The target was a CYTH domain-containing protein from Streptosporangiaceae.

Target sequence: MIVTYTPQGGTEETWDYKQADLTSAEAELVEDATGLTIDEFEVDLMKGRVKCKRALLWLHMRKEHPNLRFSEVDFKVGDLKTEFDREEKRELRERLEKSGLSGPQLEMALKLLADDEPDEPKPVKSPKKDSGATDA

Starting nanobody, numbered sequentially along the chain: QVQLQESGGGLVQPGGSLRLSCAASGSSSYFPLMGWYRQDPGKGRELVALIFSGGNTFYAGSVKGRFTISRDNAKNTVYLEMSSLKPEDTAVYYCNAFAPGGSSGPGDFWGQGTQVTVSS

Structure prediction before any mutation:
Amino acid sequence: MIVTYTPQGGTEETWDYKQADLTSAEAELVEDATGLTIDEFEVDLMKGRVKCKRALLWLHMRKEHPNLRFSEVDFKVGDLKTEFDREEKRELRERLEKSGLSGPQLEMALKLLADDEPDEPKPVKSPKKDSGATDA
Amino acid sequence: QVQLQESGGGLVQPGGSLRLSCAASGSSSYFPLMGWYRQDPGKGRELVALIFSGGNTFYAGSVKGRFTISRDNAKNTVYLEMSSLKPEDTAVYYCNAFAPGGSSGPGDFWGQGTQVTVSS
């Protein structure tokens, strides 16, 4: 899952959320805050449940603010967006290819699948600044 | 564990109408893609209609203009409103729901089917 947070007056942040990358402590924080198991959290997050979006943002912000409380995280619902990552989109495409749609309908369905996602594709952020280029 | 339950099938005269329902039960689940398929005895399953979580739809050419697919995302339920039914619409109708799994793998779920018979 790709997450994009665009606060008013702030810098847009984009990161990849994967359940497999959570530490046990991080998973427990999310379970305690939401009252959901980590598997239920992922399902409700995909449904766009605001409390799950808050927990996702909270977990990200704790990397720099480890004492941040769940109750202190507030955001405009439209400022935090989620979309399928590359692997999830590949799985959806493969399933549509097995659906029995005709070639033109399949192409339209793949286009509409992208339109059903929360956002247009974001450019891949380069971590590059001039830090590496100055050595050459 | 996700389970899909179809209802609303039956016997109807040509030109009649039926409304199929399919509810997901057993877990809280998210399905970007849901659909209806149908199968005649001794044949493969064929697409009838698809619906995306955002509401976009696709129909097989043979049912376009006569069938309407809709969904209730809050209830994880998909519907097929069938009108102007023809004898060639006679089949077992299957509900399908799909979710990408990422690292857990995808979920592709099917109902047990409901019989629709259109007979004069």
């Amino acid at each position: 899952m790709i997450v994009t947070y665009t606060p008013q007056g702030g810098t847009e942040e984009t990161w990849d959320y994967k359940q497999a990358d959570l530490t046990s402590a991080e998973a427990e924080l999310v379970e305690d805050a939401t009252g959901l198991t980590i598997d239920e959290f992922e399902v409700d997050l995909m449904k766009g449940r605001v409390k799950c979006k808050r927990a996702l943002l909270w977990l990200h912000m704790r990397k720099e603010h480890p004492n941040l409380r769940f109750s202190e995280v507030d955001f405009k619902v439209g400022d935090l967006k989620t979309e399928f990552d590359r692997e999830e989109k590949r799985e959806l495409r493969e399933r549509l290819e097995k659906s029995g749609l005709s070639g033109p309908q399949l192409e339209m369905a793949l286009k509409l699948l992208a339109d059903d996602e929360p956002d247009e594709p974001k450019p891949v952020k380069s971590p590059k600044k001039d830090s590496g280029a100055t050595d050459a | 564990q996700v389970q899909l339950q179809e209802s609303g099938g039956g016997l109807v005269q040509p030109g009649g109408s039926l409304r199929l329902s399919c509810a997901a039960s057993g877990s809280s689940s998210y399905f970007p893609l849901m659909g209806w398929y149908r199968q005649d005895p001794g044949k493969g399953r064929e697409l009838v209609a698809l619906i995306f979580s955002g509401g976009n739809t696709f129909y097989a050419g043979s049912v376009k203009g006569r069938f309407t697919i809709s969904r209730d995302n809050a209830k994880n339920t998909v519907y097929l409103e069938m009108s102007s039914l023809k004898p060639e619409d006679t089949a077992v109708y299957y509900c399908n729901a799909f979710a990408p799994g990422g690292s857990s793998g995808p979920g592709d779920f099917w109902g047990q089917g409901t019989q629709v018979t259109v007979s004069s």

All structures and binding outcomes here were predicted by a model, not measured in an assay.

The first mutant changed the binder's Ser29 to Gln and Asp108 to Tyr, and came out far behind the start in the prediction. Position 29 only grazed target Val43 either way. Asp108 had formed a salt bridge with target Arg95, whereas the neutral Tyr merely brushed target Ser99, and the pose shifted. Losing that charge pair probably contributed.

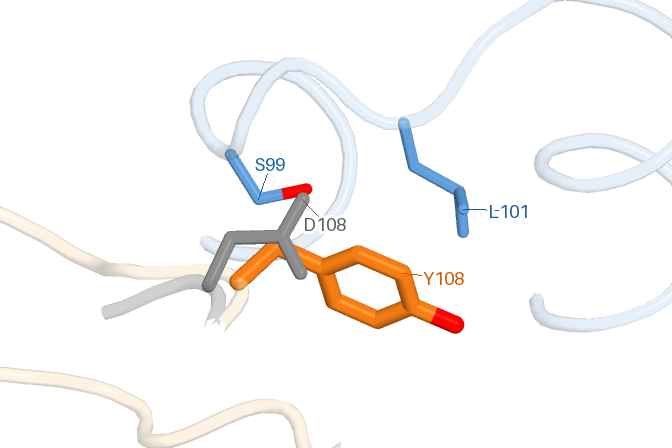
Asp108 to Tyr near target Ser99 and Leu101, with the old side chain gray, the new orange and target residues blue. These views use one predicted model apiece and draw its polar contacts as dashes; only those that persist from model to model count as bonds in the text.

Ser28 to Asn with Phe98 to Ile also underperformed badly in silico. Ser28 had been peripheral, but Phe98 had lain against target Glu91, Leu92 and Arg95. The model could not place this mutant reliably, so a need for the broad ring was only a guess.

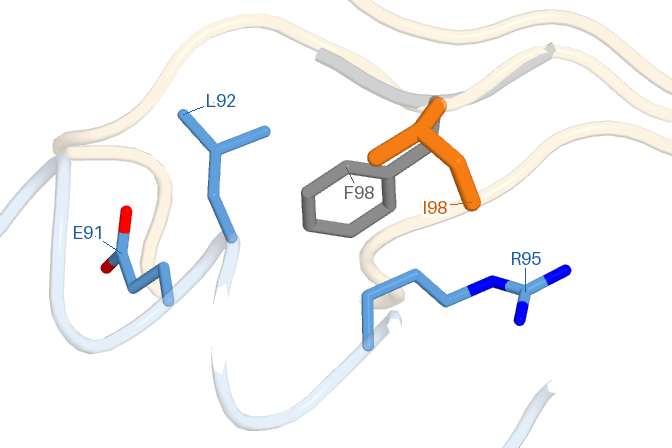
Phe98 to Ile, overlaid on the earlier pose beside target Glu91, Leu92 and Arg95.

Tyr30 to Phe with Ser53 to Tyr increased predicted affinity and became the incumbent. Phe30 kept target Met46 and Lys47 and added Phe84, a largely greasy patch suited to a plain ring. Ser53 had hardly reached target Asp116; Tyr53 hydrogen-bonded to it through the backbone and rested against target Lys47 and Pro118. Either mutation could have supplied the gain.

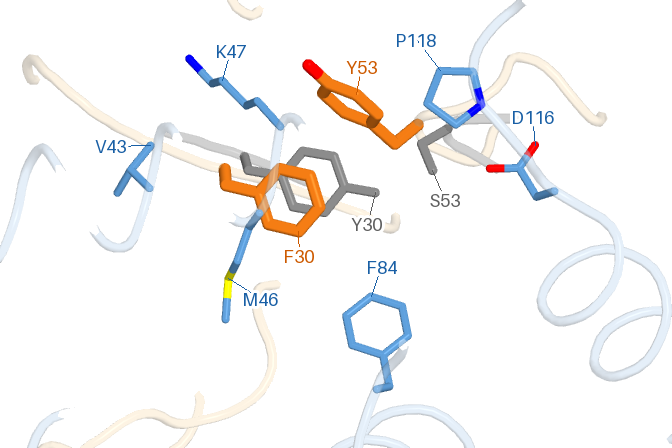
Tyr30 to Phe and Ser53 to Tyr, with target Met46, Lys47, Phe84, Asp116 and Pro118.

Phe30 to Met with Tyr53 to Ile was far inferior to that incumbent by the score. Met30 held only target Met46, and Ile53 lost the tyrosine's contacts. Hydrophobicity alone apparently could not replace the rings.

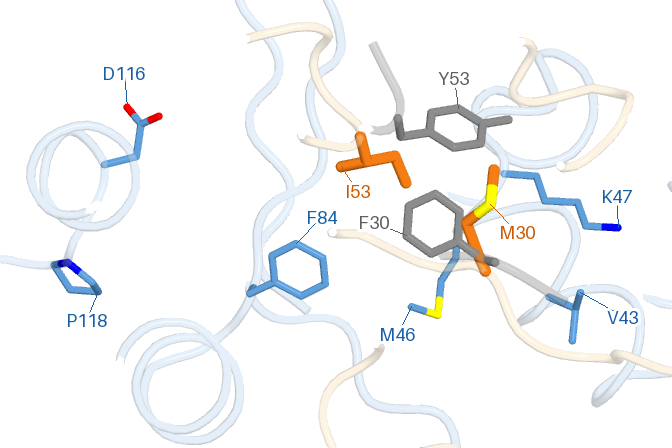
Phe30 to Met and Tyr53 to Ile, with target Met46, Lys47, Phe84 and Pro118.

Asn56 to His with Gly101 to Tyr was less likely to bind, by the model. His56 still touched target Leu112 but lost asparagine's hydrogen bonds to that residue and target Asp116. Tyr101 traded a backbone hydrogen bond to target Glu91 for packing against target Met46 and Glu88. The added packing seemingly did not repay the polar losses.

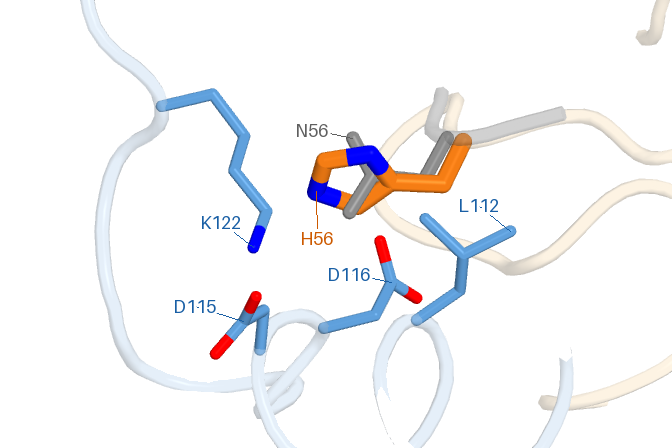
Asn56 to His beside target Leu112, Asp115 and Asp116.

With Ser29 to His and Gly54 to Arg, predicted affinity decreased. Position 29 lost its backbone hydrogen bond to target Lys47, and Arg54 replaced glycine's backbone bond to target Asp116 with a salt bridge. Matching charges may have been worth less here than close backbone contact.

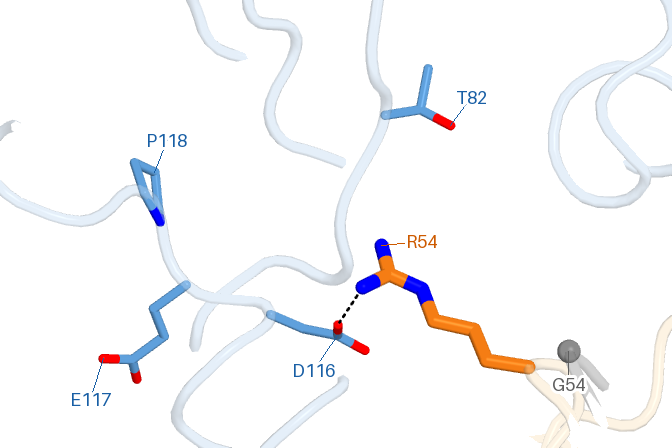
Gly54 to Arg near target Asp116, Glu117 and Pro118.

Tyr53 to Trp with Pro100 to Ile came out behind in the prediction. Ile100 met the same target residues as proline: Phe84, Glu88 and Leu92. Trp53 kept target Lys47 but lost Pro118 and the bond to Asp116, suggesting that the larger ring fitted less well.

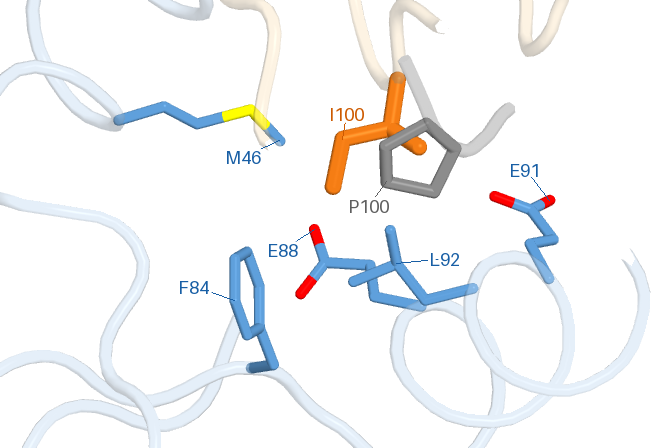
Pro100 to Ile among target Phe84, Glu88 and Leu92.

Changing Phe52 to Ile and Tyr53 to Ser gave a mutant that underperformed in silico. Ile52 retained target Leu112 and Leu113 but not Asp116, while Ser53 gave up target Lys47, Asp116 and Pro118. The smaller side chains probably left this loop less well supported.

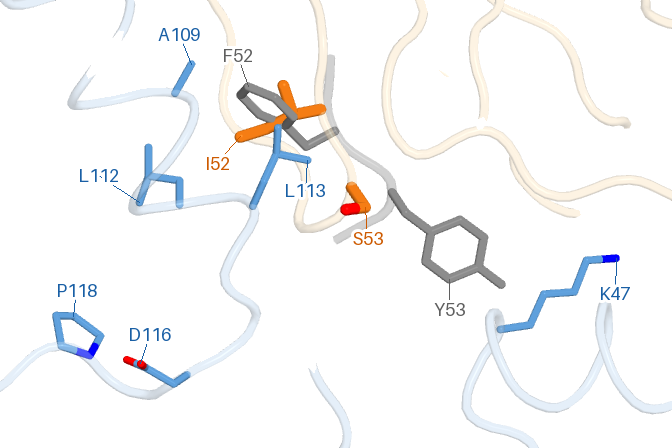
Phe52 to Ile and Tyr53 to Ser, with target Lys47, Leu112, Leu113 and Asp116.

Pro32 to Leu with Phe58 to Tyr decreased predicted affinity sharply. Leu32 kept target Phe84 and added Leu92, but Tyr58 lost target Met108 and Leu112 while gaining Ala109. A hydroxyl may have suited that nonpolar surface poorly, though removing proline could also have loosened its loop.

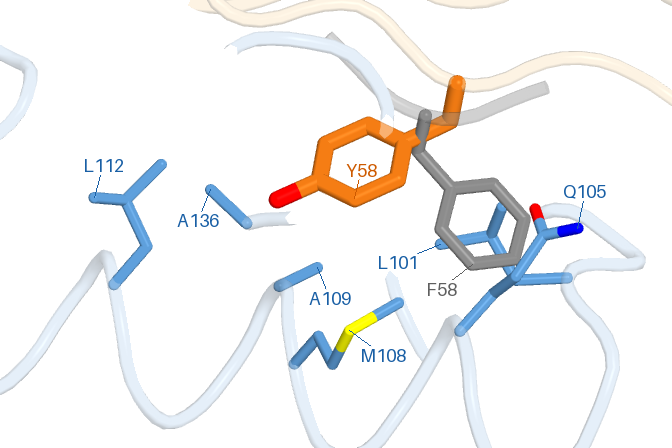
Phe58 to Tyr beside target Leu101, Gln105, Met108, Ala109 and Leu112.

Phe52 to Tyr with Gly55 to Ser was much less likely to bind, by the model. Tyr52 stayed against target Leu112 and Leu113, but the pose moved and binder residues 53 through 56 lost their backbone hydrogen bonds to target Asp116. The turn may have needed glycine's conformational freedom, or the hydroxyl on Tyr52 may have displaced it.

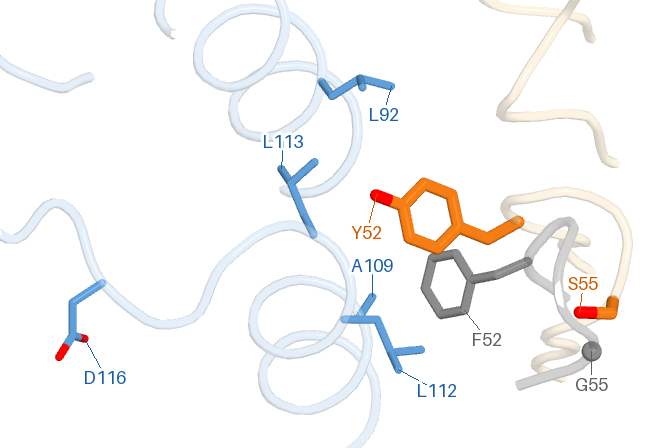
Phe52 to Tyr and Gly55 to Ser near target Leu112, Leu113 and Asp116.

Ser28 to Asn with Leu33 to Ile outperformed the incumbent in silico and replaced it. Where serine had skimmed target Val43, the longer Asn28 hydrogen-bonded to target Lys47. Ile33 kept target Leu96 and exchanged Arg95 for Leu92, a natural partner for a branched hydrocarbon. Asn28 had also appeared alongside Ile98, so Ile98 now looked the likelier cause of that earlier loss.

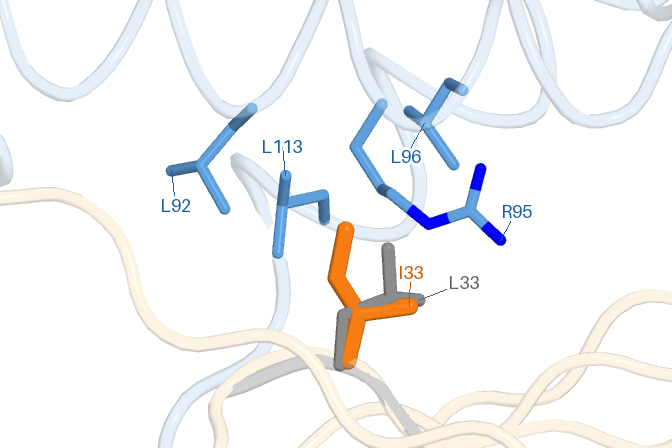
Leu33 to Ile among target Leu92, Arg95 and Leu96.

Tyr53 to Val with Pro100 to Lys was inferior by the score. Lys100 formed salt bridges with target Glu88 and Glu91 but left Phe84 and Leu92, and Val53 held only target Pro118. The new charge pairs apparently did not offset the lost contacts.

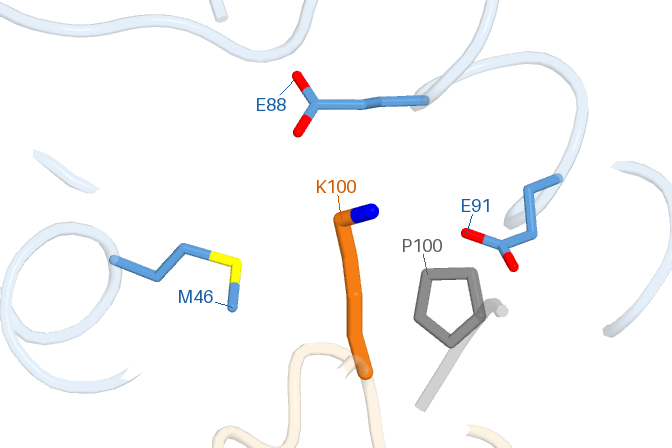
Pro100 to Lys with target Met46, Glu88 and Glu91.

Phe52 to Asn with Gly55 to Arg fell far behind in the prediction. Asn52 hydrogen-bonded to the target backbone at Leu113 and Asp115 but lost the ring's packing against target Leu112 and Asp116. Arg55 found no lasting partner, and the binder shifted. Again, the loop seemed to depend on Phe52, Gly55 or both.

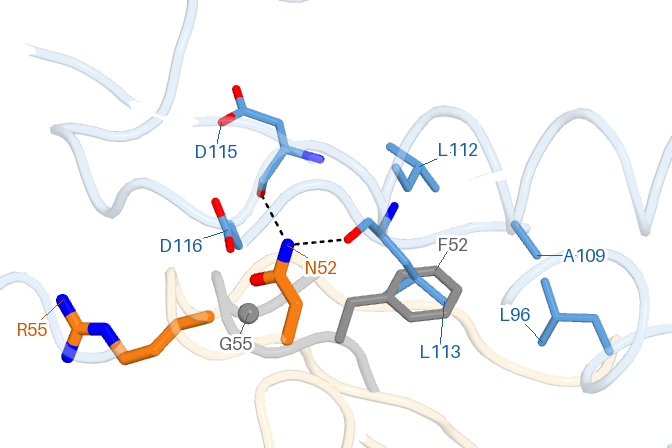
Phe52 to Asn and Gly55 to Arg near target Leu112, Leu113, Asp115 and Asp116.

After Asn56 to Arg and Phe58 to Asn, predicted affinity dropped steeply. Arg56 still lay against target Leu112 but lacked asparagine's hydrogen bonds. Phe58 had covered target Leu101, Gln105, Met108, Ala109 and Leu112, a mostly hydrophobic surface that the small, polar Asn58 scarcely reached.

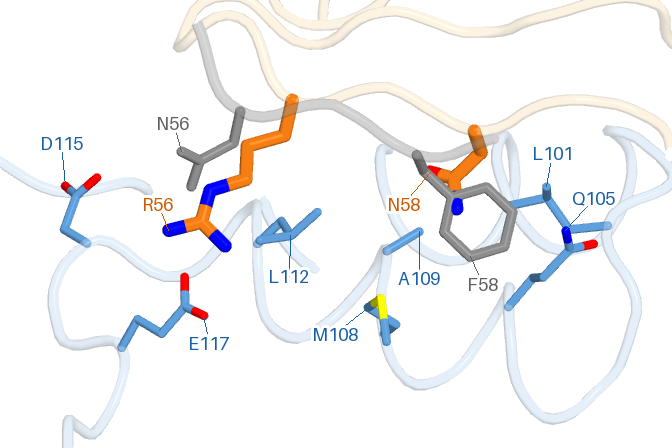
Asn56 to Arg and Phe58 to Asn, with target Leu101, Gln105, Ala109 and Leu112.

Pro100 to Leu with Gly102 to Leu came out ahead in the prediction and became the incumbent. Leu100 kept target Phe84, Glu88 and Leu92 and extended to Met46 and Glu91, although binder Gly101 lost its hydrogen bond. Leu102 made no stable contact, so fuller packing at position 100 was the likelier explanation, but neither mutation was tested alone.

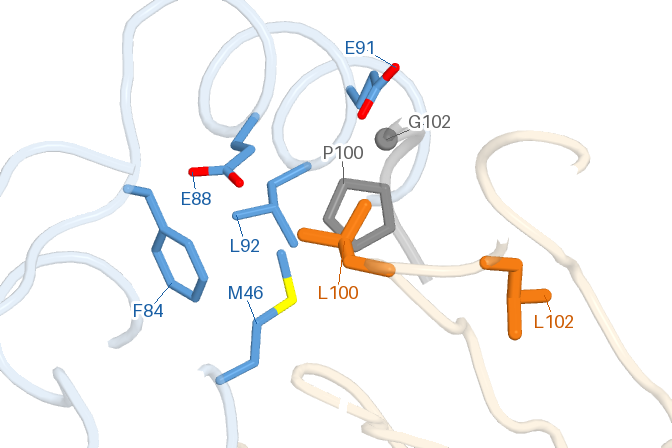
Pro100 to Leu and Gly102 to Leu, with target Met46, Phe84, Glu88, Glu91 and Leu92.

Phe30 to Leu with Phe58 to Tyr underperformed heavily in silico. Leu30 kept the same partners, while Tyr58 lost target Gln105 and Ala109, and hydrogen bonds to target Lys47, Ser99 and Asp116 dropped out elsewhere. Both mutants carrying Tyr58 had fared very poorly, which cast suspicion on the hydroxyl without isolating it.

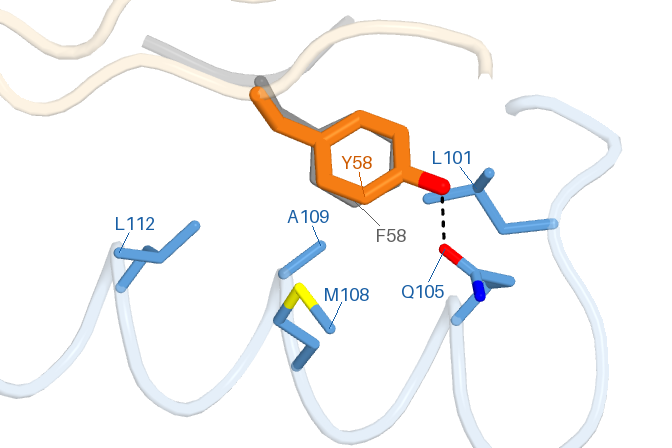
Phe58 to Tyr against target Leu101, Gln105, Met108, Ala109 and Leu112.

Phe52 to Leu with Asn96 to Gly made binding less likely, by the model. Leu52 lost target Leu96 and Asp116 while picking up Ala109, and Gly96 had no side chain to hydrogen-bond with target Arg95. The pose also changed, and binder Asn28 and Ser29 lost their bonds to target Lys47.

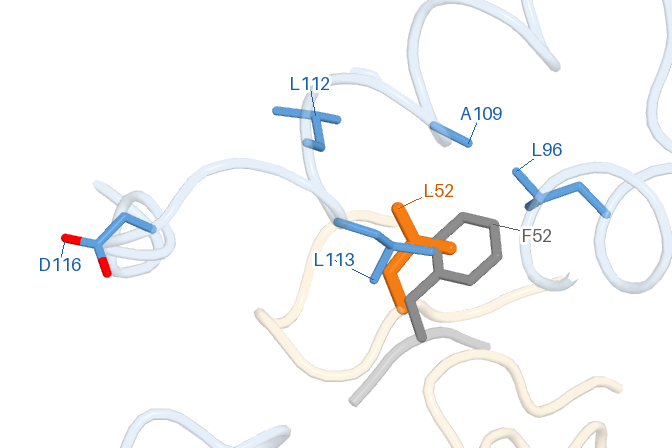
Phe52 to Leu among target Leu96, Ala109, Leu112, Leu113 and Asp116.

Leu100 to Met with Asp108 to Glu was inferior by the score. Glu108 preserved the salt bridge to target Arg95, but Met100 lost target Phe84 and Glu91. Branched leucine may have filled that site better, though the longer glutamate could also have carried a cost.

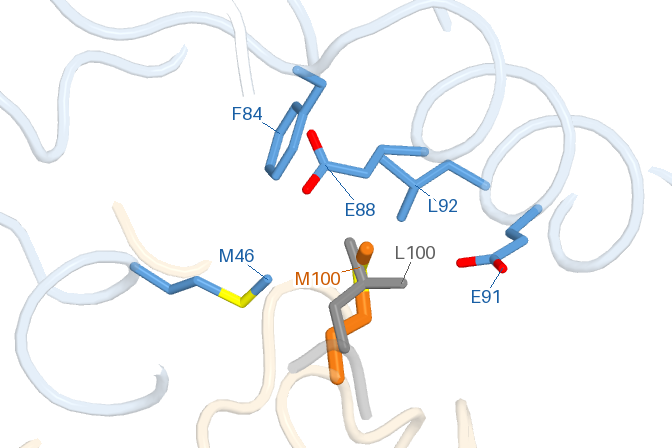
Leu100 to Met with target Met46, Phe84, Glu88, Glu91 and Leu92.

The best design overall carried Ser28 to Asn, Tyr30 to Phe, Leu33 to Ile, Ser53 to Tyr, Pro100 to Leu and Gly102 to Leu. It came out far ahead of the start in the prediction, with a confidently modelled interface.

Final sequence: QVQLQESGGGLVQPGGSLRLSCAASGSNSFFPIMGWYRQDPGKGRELVALIFYGGNTFYAGSVKGRFTISRDNAKNTVYLEMSSLKPEDTAVYYCNAFALGLSSGPGDFWGQGTQVTVSS

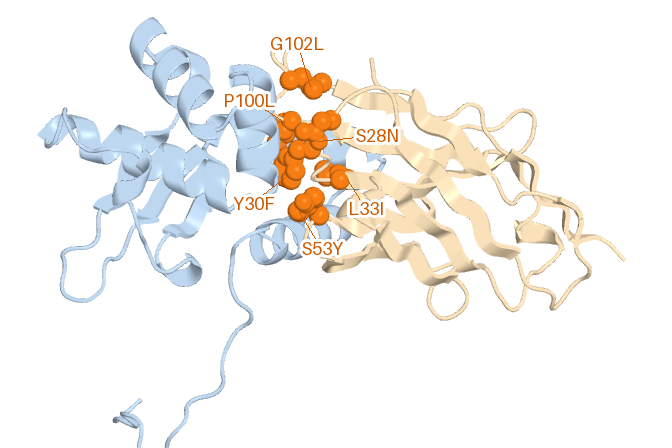
The final complex, with the target pale blue, the binder pale orange and side chains changed from the start as orange spheres.

For this target, the predictions favored close hydrophobic packing: Phe30 and Leu100 around target Met46 and Phe84, Ile33 and Phe98 along the helix bearing target Leu92, and Phe52 and Phe58 along the helix bearing target Leu112. Tyr53 was the preferred link between target Lys47 and Pro118.

They also favored specific polar anchors: Asn28 toward target Asp44 and Lys47; Tyr37, Asn96 and acidic Asp108 around target Arg95; and a turn of Gly54, Gly55 and Asn56 offering its backbone to target Asp116.

Since mutations came in pairs, individual blame remained uncertain. The changes to avoid, by the model, were hydroxyls or smaller side chains at 52 and 58, replacing Tyr53, adding bulk to the turn, and trading established packing or backbone hydrogen bonds for a new salt bridge.